# Mutating a minibinder against ribosomal protein uS7c

This site on small ribosomal subunit protein uS7c from Cyanophora paradoxa poses a problem of mixed chemistry. Aliphatic side chains lie among arginines and glutamates, so a binder has to cover greasy surface while accommodating the charges beside it.

Target sequence: MSRRSTAKKRLILPDPIYNSRLVTLLINHMLKDGKKSIARSFIYEALKIIEEKKGSDPLEVLEQAVRNSTPLIEVKARRIGGSTYQVPMEVRVDRGITLALRVVNSFSLQRLGKTIAVKLANELIDAANETGNTIKKREEMHRMAEANKAFVHYRY

Starting 68-residue minibinder: GAIAELESLVALLKTLKRKDSYEVKDTIAKLNAKIAYFEENGEDDEAYAYVTKARQEVFVVIQLDRYQ

In silico complex, binder last:
Amino acid sequence: MSRRSTAKKRLILPDPIYNSRLVTLLINHMLKDGKKSIARSFIYEALKIIEEKKGSDPLEVLEQAVRNSTPLIEVKARRIGGSTYQVPMEVRVDRGITLALRVVNSFSLQRLGKTIAVKLANELIDAANETGNTIKKREEMHRMAEANKAFVHYRY
Amino acid sequence: GAIAELESLVALLKTLKRKDSYEVKDTIAKLNAKIAYFEENGEDDEAYAYVTKARQEVFVVIQLDRYQ
């Protein structure tokens, strides 16, 4: 009963190389047309590139990148009394991490670069250093929420 | 007050499996710096807004720790 929704959280298995559920989530969100084996190759190559460039544990870089990229507040359109308002809403943690991974994937693909693995590595490194387009997107979401703080009373 | 709530968040972070990771230590350092600021300057109207945002950020850190 109360455990029904937590079963989803335990369906995320650790990846076989880094033994990390976060790596598994990254792989799942980098999938294109269901090509999971190719996505895994890109991800593991990207993590190796990060290790070579930073000289540190790539999981720490990945975690910092996701932490820095995860939005905390967003706006949602709400219709109240015949009018539509942009209402600030706190982002659920699991949704926030999912959004961060999707945004990282999107901006990685848009980068100029040699390979997808190099693009992803550089995007993750930039995000971990609080720079780049992924971070700019998070900041934009937060600025939009702040601009609409007068409507916070419409959240419920 | 706000200082007490931030101290509770620091204590919670120190219970994590990976409390010695860079991410958790960085988060603790930021919270401690803000606690020191409030202790020196008092808790103003912005203190509780900071606590709300800090709590959300700590929840993200906890979730990332759980993924390891």

Every structure here, and every gain or loss in binding, is computed rather than measured. Each variant is made from the best design so far, called the template. Mutations always belong to the binder, and target residues are marked as such.

## E23R + L64D

As a variant of the starting template, E23R + L64D is predicted to be a far weaker binder. L64, on helix 3, lies against target L22, V66 and R67, while E23, on helix 2, touches target Q64. The variant has no reliable pose. Burying aspartate in a leucine's place is a plausible cost, though the charge reversal at 23 may contribute.

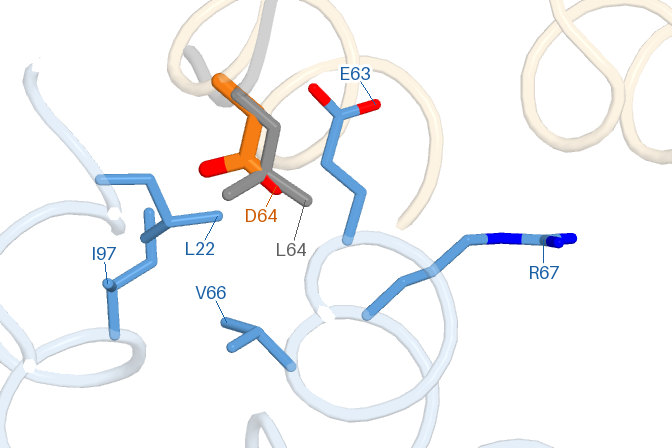
L64D laid onto the template's pose, with the old side chain gray, the new one orange, and target residues including L22, V66 and R67 blue. Dashes in these pictures mark polar contacts in a single prediction; the description keeps to bonds found in a majority of the models.

## E23K + Y67W

Variant E23K + Y67W is computed to lower affinity. Y67, at the end of helix 3, nestles among target I12, R21, L22, L25 and I97 and shares a backbone hydrogen bond with that arginine. Tryptophan may fit poorly there, but the variant cannot be placed with confidence, and position 23 also reverses charge.

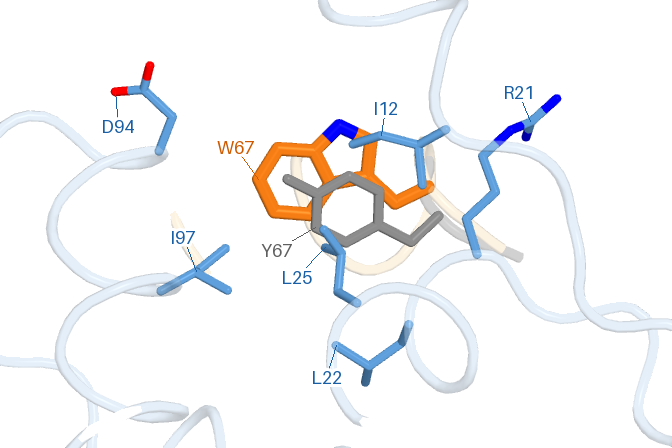
Y67W overlaid on the template's pose, near target I12, R21, L22 and D94.

## K53L + Y67D

Given K53L + Y67D, we would expect greatly diminished binding. K53, on helix 3, rests on target L72 in the template. No dependable complex emerges, and I suspect the exchange of an aromatic ring for a small charge in largely hydrophobic surroundings, although neither mutation is isolated.

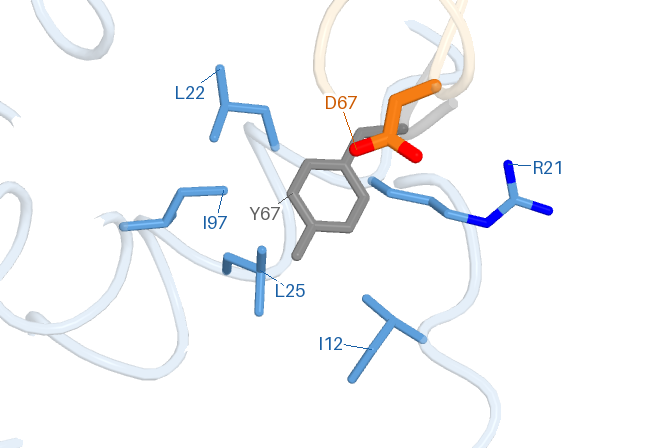
Y67D beside target I12, R21, L22, L25 and I97.

## T27Q + Y67W

T27Q + Y67W is modelled as a much weaker binder than the template. T27, on helix 2, hydrogen-bonds to target R67, a geometry that the longer glutamine may not reproduce. The new pose is uncertain. Tryptophan at 67 has now fared badly with two different partners, which suggests that it is unsuitable.

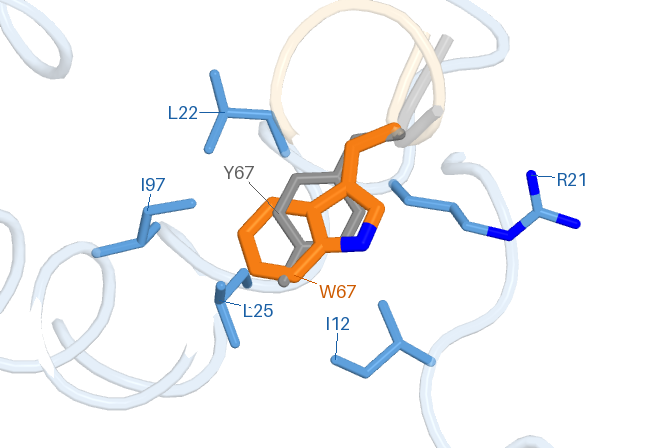
Y67W among target I12, R21, L22, L25 and I97.

## E23Q + V60W

Variant E23Q + V60W is predicted to lower affinity sharply. V60 sits midway along helix 3, against target T70 and V93. An indole may be too bulky for that space, but without a trustworthy pose or a single mutant, E23Q cannot be excluded.

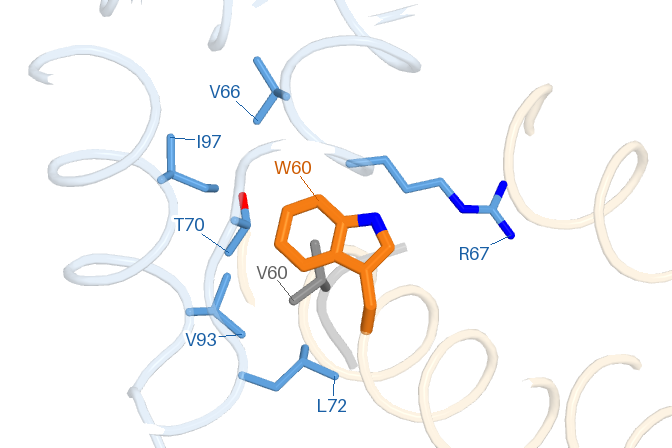
V60W near target V66, R67, T70, L72 and V93.

## Q56A + V61L

Given Q56A + V61L, binding is expected to improve, and this becomes the template. Both positions are on helix 3. Alanine gives up the glutamine's hydrogen bond to the backbone of target V91, but still touches target L72 and E90 and bonds to the latter through its own backbone. L61 meets target R67 as valine did, perhaps covering its aliphatic stem better. Elsewhere, T52 gains contact with target I73, and Y67 loses target I97. Neither mutation can be credited alone.

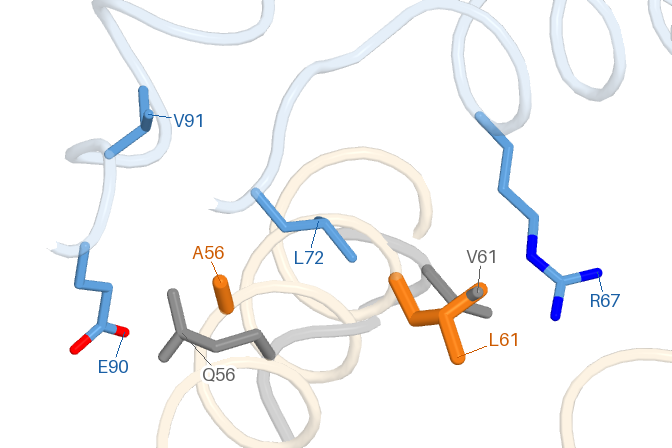
Q56A and V61L with target R67, L72, E90 and V91.

## L64E + Y67L

Relative to the new template, L64E + Y67L is a far weaker binder in the prediction. Both original side chains cover target L22. With no credible pose to inspect, I can only infer that adding a charge and removing a ring spoils this shared hydrophobic patch.

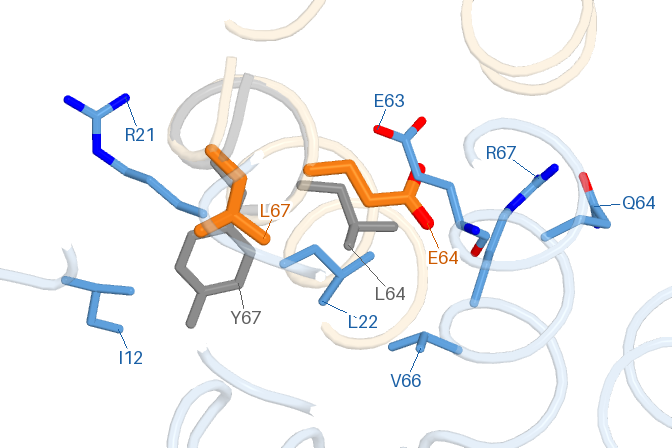
L64E and Y67L laid onto the template's pose, near target I12, R21, L22 and R67.

## R18G + R55A

Variant R18G + R55A is computed to be strongly affinity-lowering. It removes two salt bridges, from loop residue R18 to target E63 and from helix 3 residue R55 to target E90. The binder no longer docks convincingly, plausibly because these pairs help orient it. Glycine may also loosen the loop.

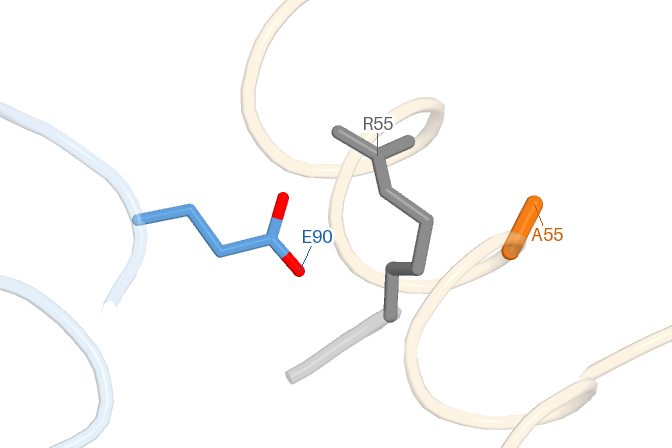
R55A overlaid on the template's pose, beside target E90.

## E23L

Given E23L alone, we would expect severely diminished binding. E23 lies against target R67 in this template, whereas leucine finds no lasting partner. The binder shifts, gaining a salt bridge from K14 to target E130 while T52 and K53 leave target I73. An acid near the target's arginine may help hold the orientation.

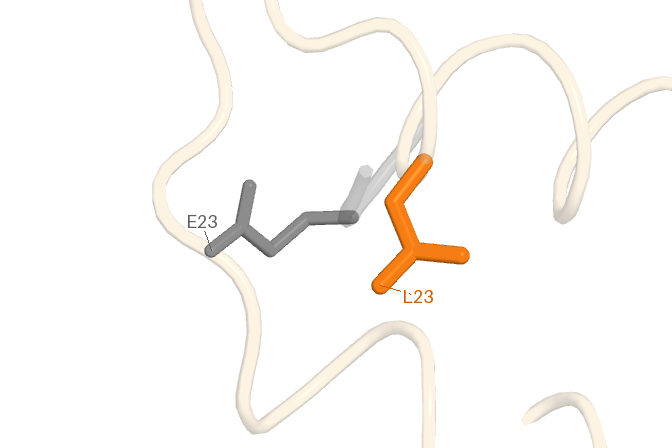
E23L with the old binder laid onto the new pose and no target residue near enough to draw.

## F59N

F59N is predicted to be a stronger binder than the template, and is carried forward. This helix 3 position touches target V93 with either side chain, so the local contact does not explain the gain. Farther away, the backbones of L13 and L16 now hydrogen-bond to target R67 and D45 reaches target V152, while E23 loses target R67 and A56 loses target E90. The smaller residue may let the binder settle differently.

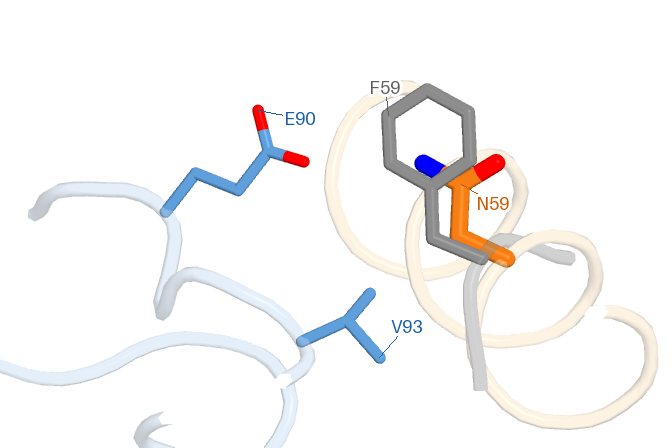
F59N beside target E90 and V93.

## E23L on the N59 template

Variant E23L is computed to lower affinity in this background too. Neither glutamate nor leucine now contacts the target consistently, so contacts offer no explanation. Longer-range electrostatics or an effect within the binder could be responsible.

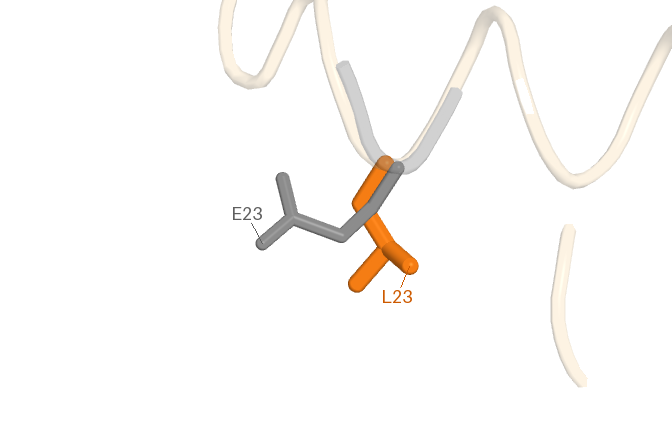
E23L, with no target residue within drawing distance.

## L13D + V60Q

Given L13D + V60Q, expected binding falls steeply. L13, on helix 1, bonds to target R67 through its backbone, and V60 rests on target T70. Aspartate could in principle keep a backbone bond but may destabilize the helix, while glutamine brings a longer, polar group to the interface. The resulting pose is unresolved.

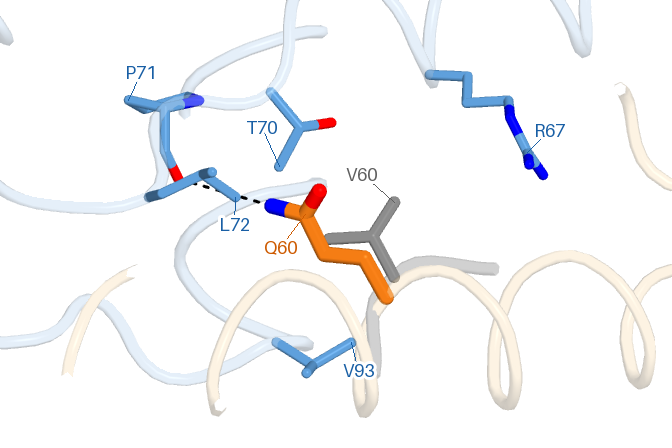
V60Q near target R67, T70, P71, L72 and V93.

## A56H + L61V

A56H + L61V is modelled as a weaker binder than the template. Histidine keeps alanine's contact with target L72 and adds a hydrogen bond to the backbone of target V91, but valine only grazes target R67. The binder moves, losing the bonds from L13 and L16 to that arginine. This fits a preference for leucine at 61, although histidine may share the blame.

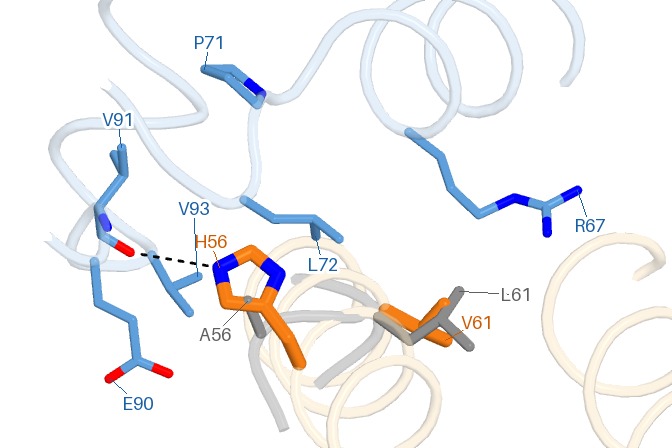
A56H and L61V with target R67, L72, E90 and V91.

## V60Q + Q63I

Variant V60Q + Q63I is predicted to reduce affinity greatly. Q63, about a turn beyond V60, lies across target V93 and I97. Isoleucine seems chemically reasonable there, yet no firm pose results. Glutamine at 60 is again a suspect, though branching at 63 could also hurt.

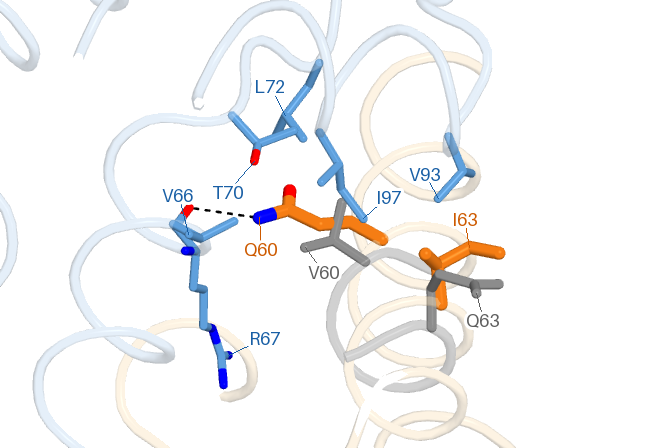
V60Q and Q63I near target T70, V93 and I97.

## T52A + A56R

Given T52A + A56R, we would expect much poorer binding. T52, on helix 3, contacts target I73 and E90, and A56 contacts target L72. Trimming the first may sacrifice packing, while arginine may crowd the second site. The modelled complex is too uncertain to tell.

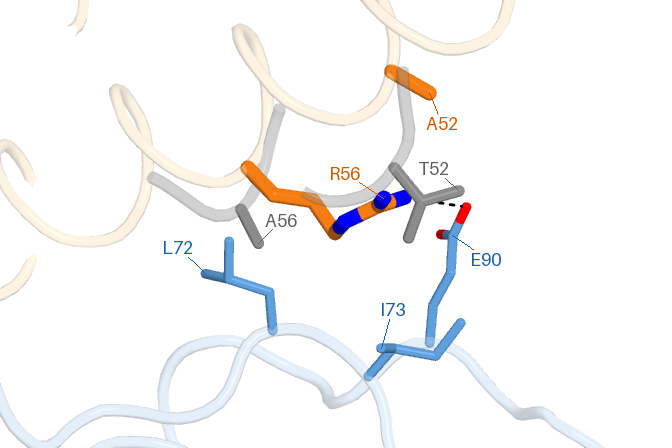
T52A and A56R beside target L72, I73 and E90.

## D45N + A56Q

D45N + A56Q is predicted to be a stronger binder and becomes the template. Loop residue N45 keeps the contact with target V152 and adds hydrogen bonds to the backbone of target K149 and A150, plausibly because an amide can donate where a carboxylate cannot. The restored Q56 still touches target L72 and regains target E90 and the bond to target V91. Nearby, E46 pairs with target K149, and Y48 engages target I73 and E90. The two mutations' contributions remain unseparated.

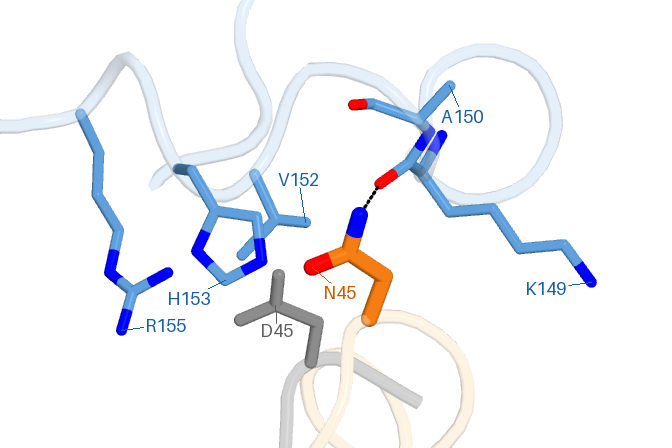
D45N with target K149, A150, V152, H153 and R155.

## The overall best design

The best design carries D45N + F59N + V61L and is predicted to bind far better than the start, with a confidently modelled interface.

Final sequence: GAIAELESLVALLKTLKRKDSYEVKDTIAKLNAKIAYFEENGEDNEAYAYVTKARQEVNVLIQLDRYQ

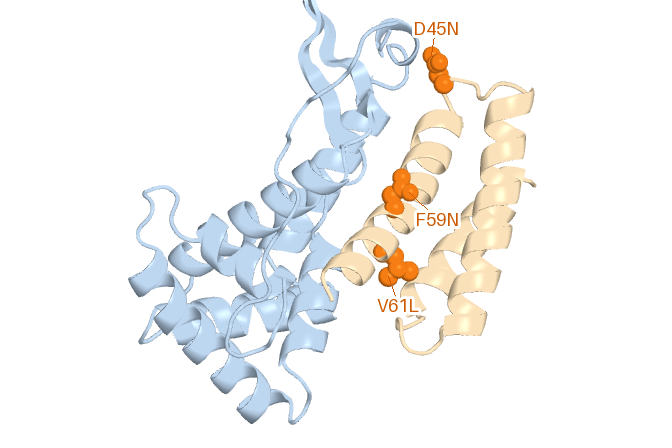
The final complex, with the target pale blue, the binder pale orange and side chains that differ from the start as orange spheres.

## What this target wants

The predictions favor an interface carried by helix 3: compact V60 against target T70 and V93, leucines at 61 and 64 along target R67, Q63 across target V93 and I97, and Y67 in the patch around target L22. Position 56 accepts alanine or glutamine, and asparagine is preferred to phenylalanine at 59.

Around that core, they favor an amide at 45 facing the target's backbone, T52 against target I73, and arginines at 18 and 55 opposite target E63 and E90. Glutamate is worth keeping at 23 even without a steady contact.

They argue against acids at 64 or 67, other replacements for that tyrosine, and bulky or polar residues at 60. Only F59N and E23L are tested singly, so the other preferences are inferences from paired mutations.